# Nanobody designs against a TusA family sulfurtransferase from Ahniella

The most distinctive residue of this site is an aspartate, the only acidic side chain in a patch otherwise made of small, apolar and basic residues. It belongs to the target, a sulfurtransferase TusA family protein from Ahniella; proteins of this family carry sulfur in bacterial transfer pathways. The binder is a nanobody. Every structure and every outcome described here was computed, and nothing was measured at the bench.

Target sequence: MPEDALLIDALGLRCPEPLLKLRSALREQPDRRHFVVLADDPLAHVDLGAFCARFGHDLQRDNSGTRYVITRAGS

Starting nanobody: QVQLQESGGGLVQAGGSLRLSCAASGNTSDIKNMGWYRQAPGKEREFVAAIFRGFGGFYADSVKGRFTISRDNAKNTVYLQMNSLKPEDTAVYYCASMNGEYWGQGTQVTVSS

Modelled complex:
Amino acid sequence: MPEDALLIDALGLRCPEPLLKLRSALREQPDRRHFVVLADDPLAHVDLGAFCARFGHDLQRDNSGTRYVITRAGS
Amino acid sequence: QVQLQESGGGLVQAGGSLRLSCAASGNTSDIKNMGWYRQAPGKEREFVAAIFRGFGGFYADSVKGRFTISRDNAKNTVYLQMNSLKPEDTAVYYCASMNGEYWGQGTQVTVSS
């Protein structure tokens, strides 16, 4: 896991809230490259996946299925 | 480091099909997620499709239902099957790692009417 990742706790939130939190964090911290979203809505992977694909961010999901590691598209 | 090499581009009539390949070589264990992008002359590069390990494929609205992204992990290769091609699909197609760290050189796709 990246050491400088911003943790975004979205456990217990329903879509689209986990994505909205990620989008706000990306806007608020333009120099940060790594984010971890915790989300347990079973549809979170669809929102996060579609967003990351569209905007070029890398996305990985751990074995628990609730921890999403996002890497901002490069400079 | 990783090198990405596209192939499969060419000239095709509208309504036709092409299959693009993106072969990864080098330290490929660093690459789990890949995407296809395209750039037409005078336009900005746009997202086409991406495949994330464990999630499946994601598509731009303009290609949904016509294009399919897939991968063969044993060959370190990602494919873009392009069906029902339109002149508007004419572009240079690039594969890239998600996060934009590695890019291929591009392959030209030209769809004539």
């Amino acid at each position: 896991m990246p050491e400088d990742a911003l943790l975004i706790d979205a456990l217990g939130l329903r879509c689209p809230e986990p994505l909205l939190k990620l989008r706000s964090a990306l806007r608020e911290q333009p120099d940060r490259r790594h984010f971890v979203v915790l989300a347990d809505d079973p549809l979170a992977h669809v929102d996060l996946g579609a967003f990351c694909a569209r905007f070029g961010h890398d996305l990985q999901r751990d074995n628990s299925g609730t921890r999403y590691v996002i890497t901002r598209a490069g400079s | 480091q990783v090198q990405l090499q596209e192939s499969g581009g060419g000239l095709v009539q509208a309504g036709g099909s092409l299959r693009l390949s993106c072969a990864a070589s080098g330290n490929t264990s660093d690459i789990k997620n890949m995407g296809w992008y395209r750039q037409a002359p005078g336009k900005e590069r746009e997202f086409v499709a991406a495949i994330f390990r464990g999630f499946g494929g994601f598509y731009a609205d303009s290609v949904k239902g016509r294009f399919t992204i897939s991968r063969d992990n044993a060959k370190n290769t990602v494919y873009l099957q392009m069906n029902s091609l339109k002149p508007e699909d004419t572009a240079v197609y690039y594969c890239a790692s998600m996060n934009g760290e590695y890019w291929g050189q591009g392959t030209q796709v030209t769809v004539s009417s």

Residues are numbered sequentially along each chain, not by an antibody scheme.

The aspartate is the target's D58, on a strand beside L59, Q60 and R61. A helix carrying G49, A50, C52 and A53 offers a shallow surface with little side chain to grip, and R33 and R72 lie in nearby loops.

In the starting model, the binder's N33 (CDR1) hydrogen-bonded to D58 and to the backbone of L59. From CDR2, F52 lay over C52, A53, D58 and L59, F55 reached H45, L59, R61 and Y68, and F58 covered G49, A50 and A53. The binder's own A50 and its framework F47 also met A53. In CDR3, M98 touched A53, G56 and D58, while N99 paired backbone to backbone with G56 and G74. This was the first template.

## N33S/M98I/N99K

This step changed one CDR1 and two CDR3 residues, and it came out far behind in the prediction, so the template stayed. N33 had held D58 and the L59 backbone, M98 had covered A53, G56 and D58, and N99 had paired with G56 and G74. The model gave no dependable placement for the new side chains. Serine is shorter than asparagine and may not have reached as far, but the three swaps cannot be separated.

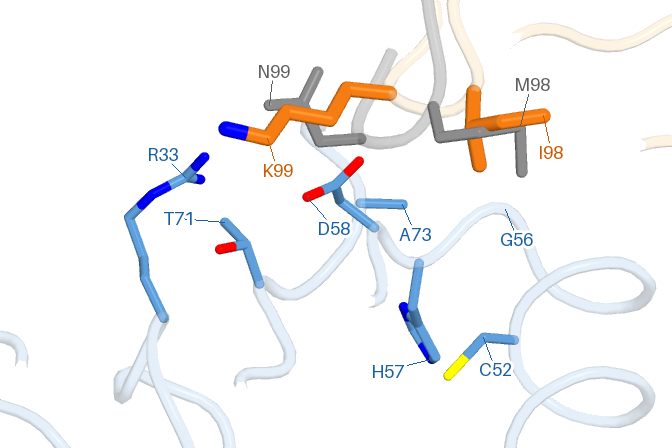
Close-up of N99K and M98I near the target's G56, D58, T71 and A73, with the old side chains gray, the new ones orange and the target blue. The close-ups each come from a single predicted structure, whose polar contacts are dashed; the text counts only contacts that most of the models share.

## G57T/E101R

G57 sits in CDR2 and E101 in CDR3. With both swapped, the design was a poorer predicted binder, and the template was kept. Neither residue had a steady target contact before or after, so the contacts do not explain the drop.

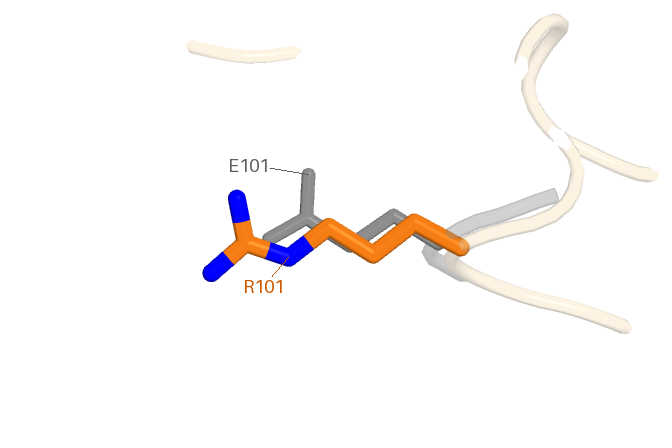
Close-up of E101R, with no target residue close enough to be drawn.

## F52Y/N99R

One swap fell in CDR2, the other in CDR3. The pair was expected to enhance affinity, and it became the new template. Y52 kept the contacts of F52 with C52, A53, D58 and L59, and added side-chain hydrogen bonds to the backbone of C52, A53 and H57. R99 kept the backbone pairing with G56 and G74, formed a salt bridge with D58 and lay against T71 and A73. M98 lost its contact with A53. Tyrosine's hydroxyl and arginine's positive charge both plausibly helped, though their shares are unknown.

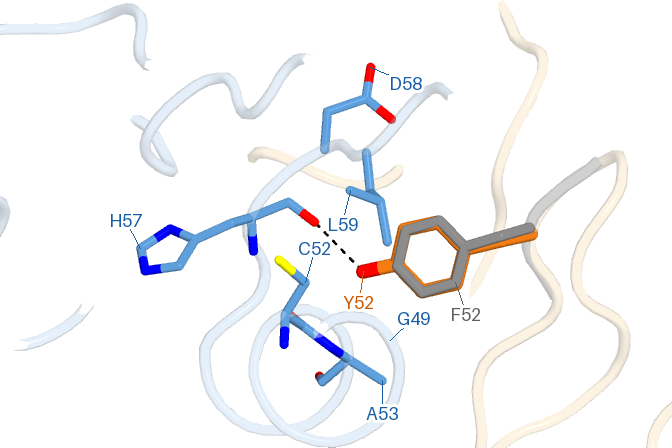
Close-up of F52Y beside the target's C52, A53, H57, D58 and L59.

## K32H/F58W

K32, in CDR1, had only a marginal contact with Q60; F58, in CDR2, covered G49, A50 and A53. Swapping both put the design far behind in the prediction, and the template did not change. Neither new side chain could be placed with confidence. Tryptophan's extra bulk may have been too much for this close-fitting patch.

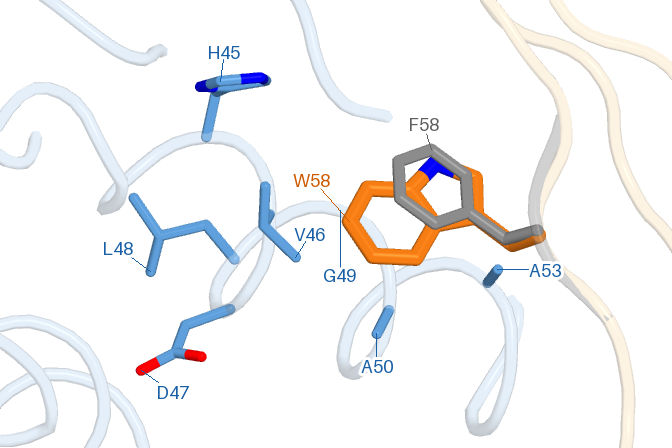
Close-up of F58W laid onto the earlier design's pose, near the target's G49, A50 and A53.

## F58D/R99F

Here the CDR2 aromatic became an acid and the CDR3 arginine became an aromatic. A large loss of affinity was expected, and the template stood. F58 had rested on G49, A50 and A53, and R99 had bridged to D58; no reliable pose replaced them. Aspartate's charge probably suited the small, apolar patch poorly, but the result belongs to the pair.

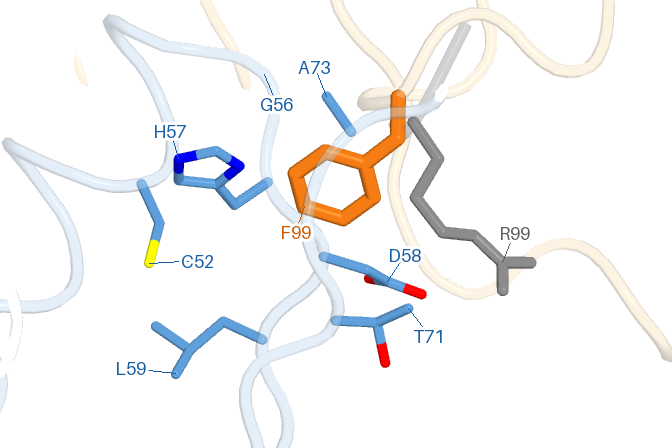
Close-up of R99F laid onto the earlier design's pose, near the target's G56, D58, T71 and A73.

## R99S

This single CDR3 swap gave a better predicted binder, which became the template. S99 kept the backbone pairing with G56 and G74 but gave up the salt bridge with D58 and the contacts with T71 and A73. The contacts alone would suggest a loss, so they do not explain the gain. In this setting, at least, the salt bridge was not worth its apparent value.

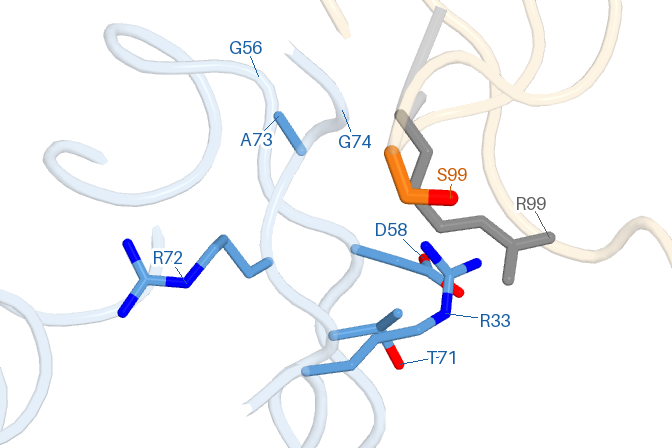
Close-up of R99S near the target's G56, D58, T71, A73 and G74.

## N33G/A50R/F58L

With one CDR1 and two CDR2 residues swapped, the design fell far behind in the prediction and was not carried forward. N33 had bonded to D58 and the L59 backbone, the binder's A50 had met A53, and F58 had covered G49, A50 and A53. None of the replacements had a trustworthy pose. Glycine has no side chain to replace asparagine's hydrogen bonds, a likely part of the loss, though not one that can be isolated.

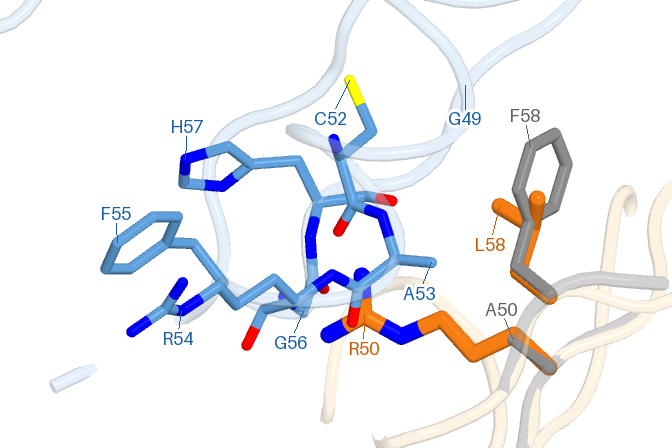
Close-up of F58L and A50R laid onto the earlier design's pose, near the target's G49, C52, A53 and R54.

## D30G/S99R

D30, in CDR1, had no steady contact with the target, while S99 paired with G56 and G74. The double swap was expected to reduce affinity, and the template remained. R99 regained its salt bridge with D58 and its contacts with T71 and A73, but kept backbone pairing only with G56. Losing the G74 pairing may have cost something; the effect of D30G is not visible in the contacts.

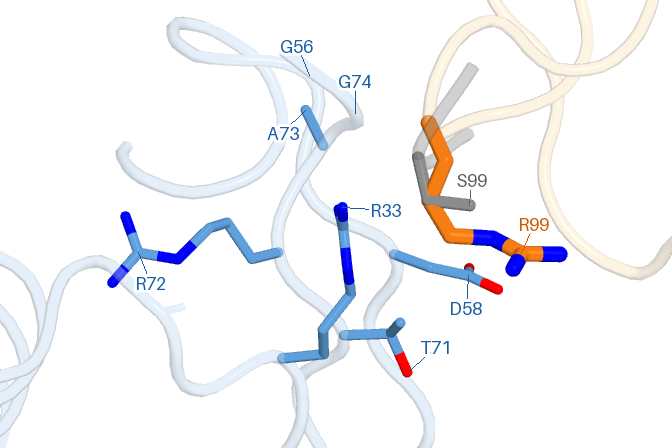
Close-up of S99R near the target's G56, D58, T71, A73 and G74.

## N33Q/A50W/Y52M

This step altered CDR1 and two CDR2 positions. The result was a much poorer predicted binder, and the template was unchanged. It put at risk the bonds of N33 to D58 and L59, the contact of the binder's A50 with A53, and the bonds of Y52 to the helix-side backbone. No replacement settled into a confident position. Tryptophan is far larger than alanine and may have crowded A53, but the blame cannot be divided.

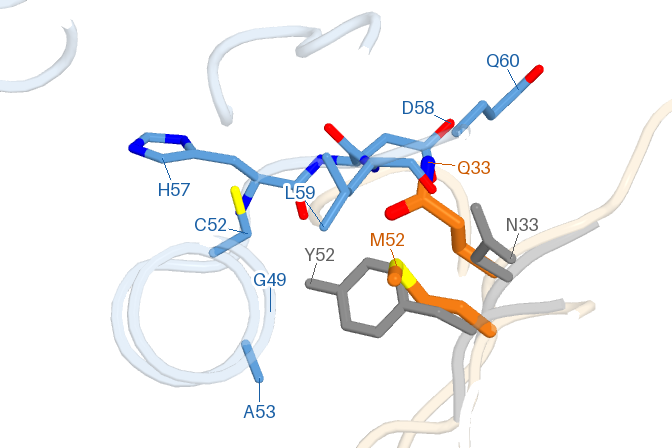
Close-up of Y52M and N33Q laid onto the earlier design's pose, near the target's C52, A53, D58 and L59.

## G57T/S99R

A CDR2 glycine and the CDR3 serine were swapped together, and the design came out far behind in the prediction. The template held. T57 made no steady contact. R99 bridged to D58, touched T71 and kept both backbone pairings, but it also sat close to R33. That like charge may have offset part of the attraction to D58.

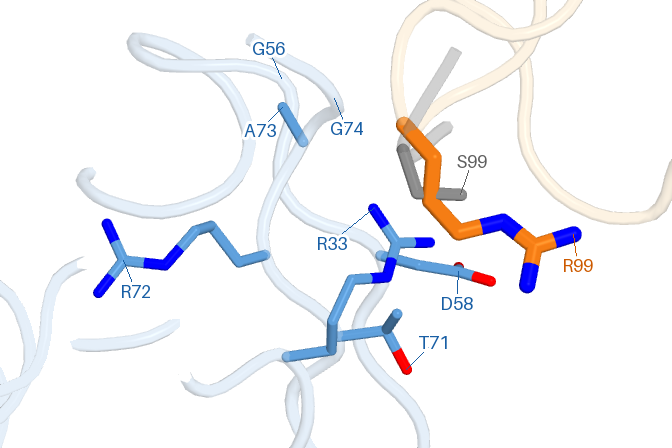
Close-up of S99R near the target's R33, G56, D58, T71 and G74.

## Y52M/F58Y/S99K

Two CDR2 swaps and one in CDR3 were expected to reduce affinity sharply, so the template was retained. M52 touched G49, A53 and L59 but lost the hydrogen bonds Y52 had made to the backbone of C52, A53 and H57. Y58 kept the contacts of F58, and K99 kept the backbone pairing while adding contact with D58 and T71. The missing tyrosine hydroxyl is the clearest loss, though the swaps were not tested apart.

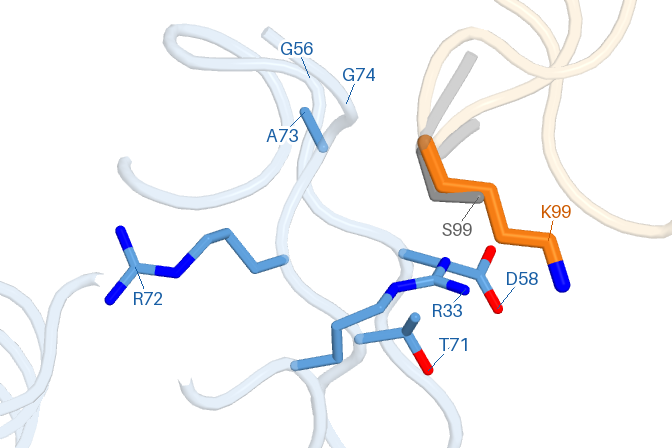
Close-up of S99K near the target's G56, D58, T71 and G74.

## M98N

On its own, this CDR3 swap made a far poorer predicted binder, and the template stayed in place. M98 had rested on G56 and D58; N98 had no dependable pose. Asparagine is shorter and more polar, so it probably could not replace methionine's apolar contact.

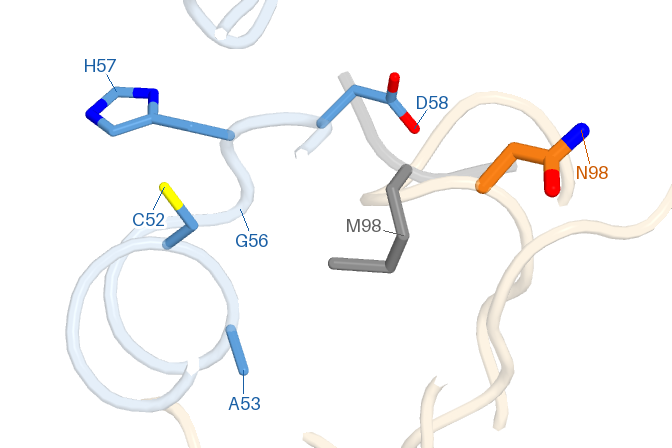
Close-up of M98N near the target's C52, A53, G56, H57 and D58.

## A50L/S99N/E101L

One CDR2 and two CDR3 residues changed, and the design dropped far behind in the prediction. It was set aside. The binder's A50 had met A53, S99 had paired with G56 and G74, and E101 had no steady contact. None of the new residues was placed reliably. Leucine's added size at position 50 may have strained the fit against A53, but the other two swaps may share the cost.

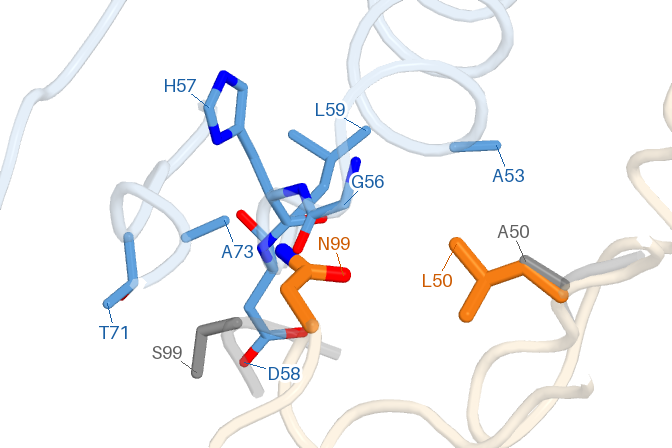
Close-up of S99N and A50L laid onto the earlier design's pose, near the target's A53, D58, T71 and A73.

## K32A/S99R/E101R

This step combined one CDR1 swap with two in CDR3. It came out far ahead in the prediction and became the template. A32 gave up only the marginal contact with Q60. R99 formed a salt bridge with D58, bonded to it through its own backbone and touched Q60, while the former pairing with G56 and G74 was gone. R101 hydrogen-bonded to the backbone of R72, despite the like charge of nearby R33. Elsewhere, Y37 gained a bond to the backbone of A53, and M98 gained contact with H57. Arginine's charge suits D58, but the gain belongs to the trio.

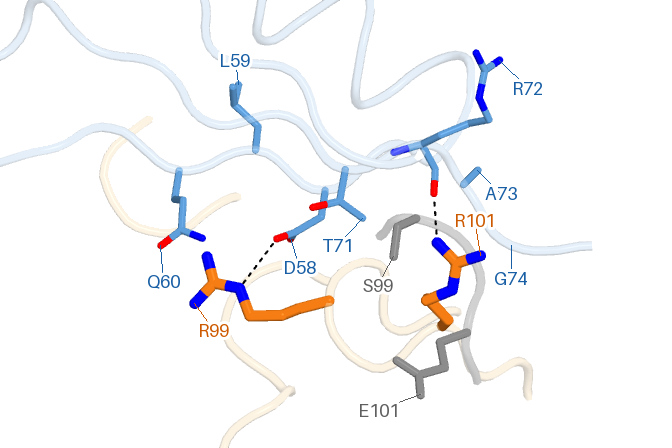
Close-up of S99R and E101R, with the old binder laid onto the new pose, near the target's D58, Q60, R72 and G74.

## Y52F/R101N

With a CDR2 and a CDR3 swap together, the design was a poorer predicted binder, and the template was kept. F52 still covered C52, A53 and L59, but without the hydroxyl it lost the backbone hydrogen bonds and the contact with D58. N101 touched G74 in place of R101's bond to the R72 backbone. Either loss could have contributed.

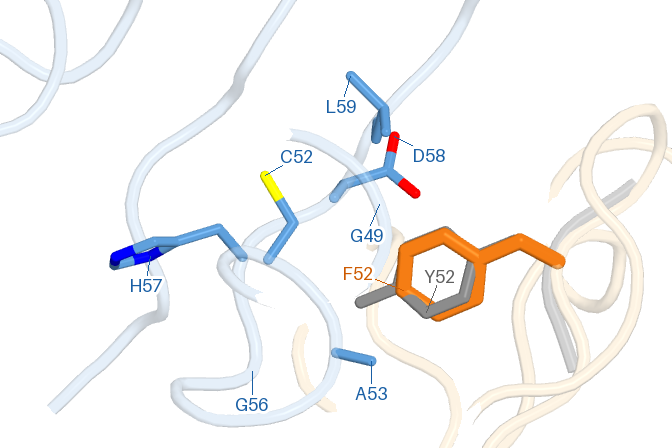
Close-up of Y52F near the target's C52, A53, H57, D58 and L59.

## N33H

This lone CDR1 swap was expected to reduce affinity by a wide margin, leaving the template as it was. N33 had bonded to D58 and to the L59 backbone, and H33 found no dependable pose. Histidine can also hydrogen-bond, so its bulkier ring may be what did not fit.

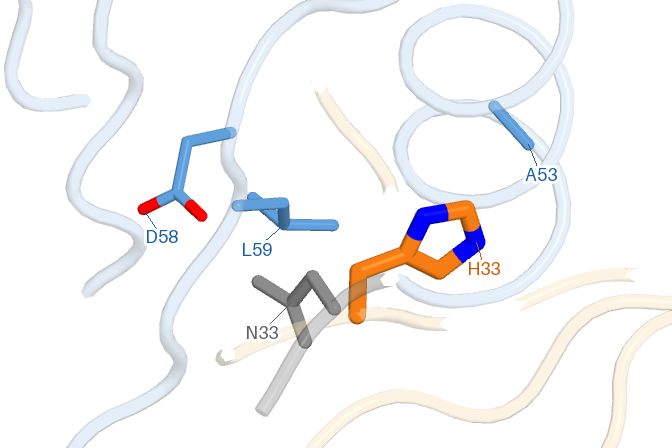
Close-up of N33H near the target's A53, D58 and L59.

## Y52I/R101E

The CDR2 tyrosine and the CDR3 arginine were both replaced, and the design landed far behind in the prediction. The template did not move. I52 kept only A53 and L59 and lost the backbone hydrogen bonds. E101 made just a marginal contact with R33, and Y37 lost its bond to A53. R99 regained backbone pairing with G56 and contact with T71 while losing Q60, and M98 met A53 again. Isoleucine has no hydroxyl to replace tyrosine's, which probably mattered.

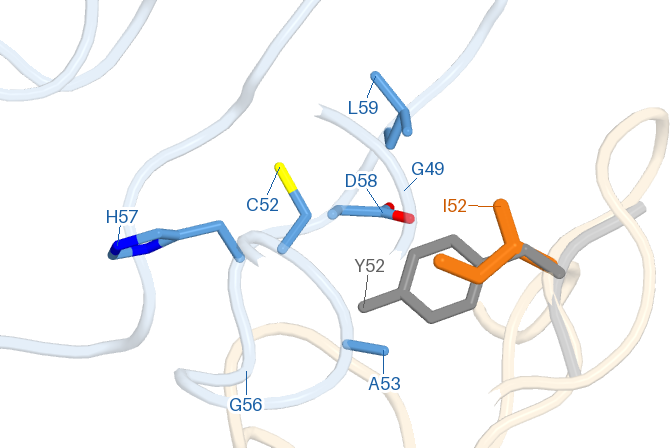
Close-up of Y52I near the target's C52, A53, H57, D58 and L59.

## N33I/F58W

One swap was in CDR1, the other in CDR2. Together they gave a far poorer predicted binder, and the template was again kept. N33 had held D58 and the L59 backbone, F58 had covered G49, A50 and A53, and neither replacement could be placed confidently. Isoleucine cannot form asparagine's side-chain hydrogen bonds, a likely cost, though F58W may have added its own.

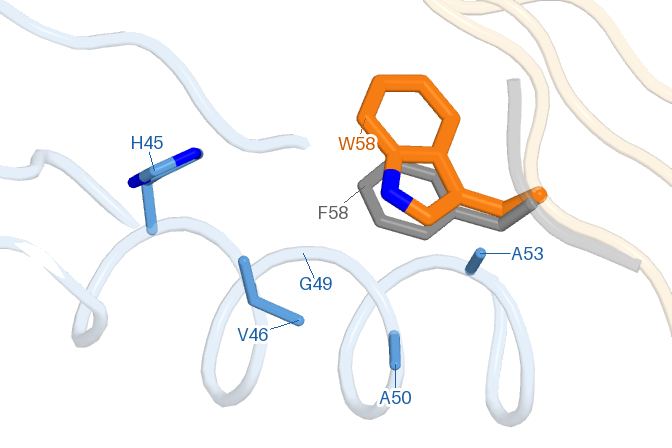
Close-up of F58W laid onto the earlier design's pose, near the target's H45, G49, A50 and A53.

## The best design

The overall best was the K32A/S99R/E101R design, which also carried F52Y from an earlier step. It was a far better predicted binder than the starting nanobody, and its modelled interface was confident.

Final nanobody: QVQLQESGGGLVQAGGSLRLSCAASGNTSDIANMGWYRQAPGKEREFVAAIYRGFGGFYADSVKGRFTISRDNAKNTVYLQMNSLKPEDTAVYYCASMRGRYWGQGTQVTVSS

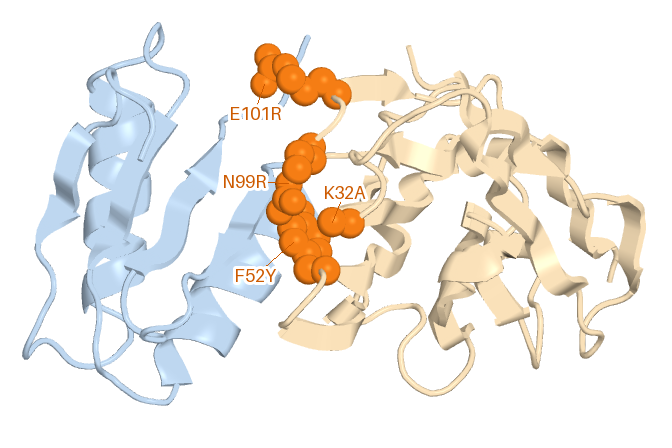
The whole final complex, with the target pale blue, the binder pale orange and the side chains that differ from the start shown as orange spheres.

## What this target wants from a binder

The predictions favor a polar anchor at D58, surrounded by close apolar and aromatic contacts. Position 33 is the firmest lesson: asparagine bonds to D58 and the L59 backbone, and serine, glycine, glutamine, histidine and isoleucine all went with large predicted losses. Only histidine was tested alone.

Position 52 favors tyrosine, which covers the helix and strand and bonds to the backbone of C52, A53 and H57. Phenylalanine, methionine and isoleucine lacked those bonds and fared worse, always alongside other swaps. Position 98 favors methionine: asparagine failed alone, and isoleucine failed in company.

Phenylalanine at 58 and alanine at 50 are best left in place. Every design that changed either fell far behind, although no swap there was isolated. The small residues of the target's helix seem to leave little room for bulk. F55 and F47 were never varied, so their contacts are a reason for care, not proof of need.

Position 99 depends on its surroundings. Arginine can bridge to D58, yet serine was predicted to be better in a direct comparison, and arginine returned to the best design only together with K32A and E101R. Arginine at 101 likewise did well in that trio but not beside G57T. These three swaps are best treated as a set until they are tested apart. G57T is best avoided, since both designs carrying it lost ground, though never on its own.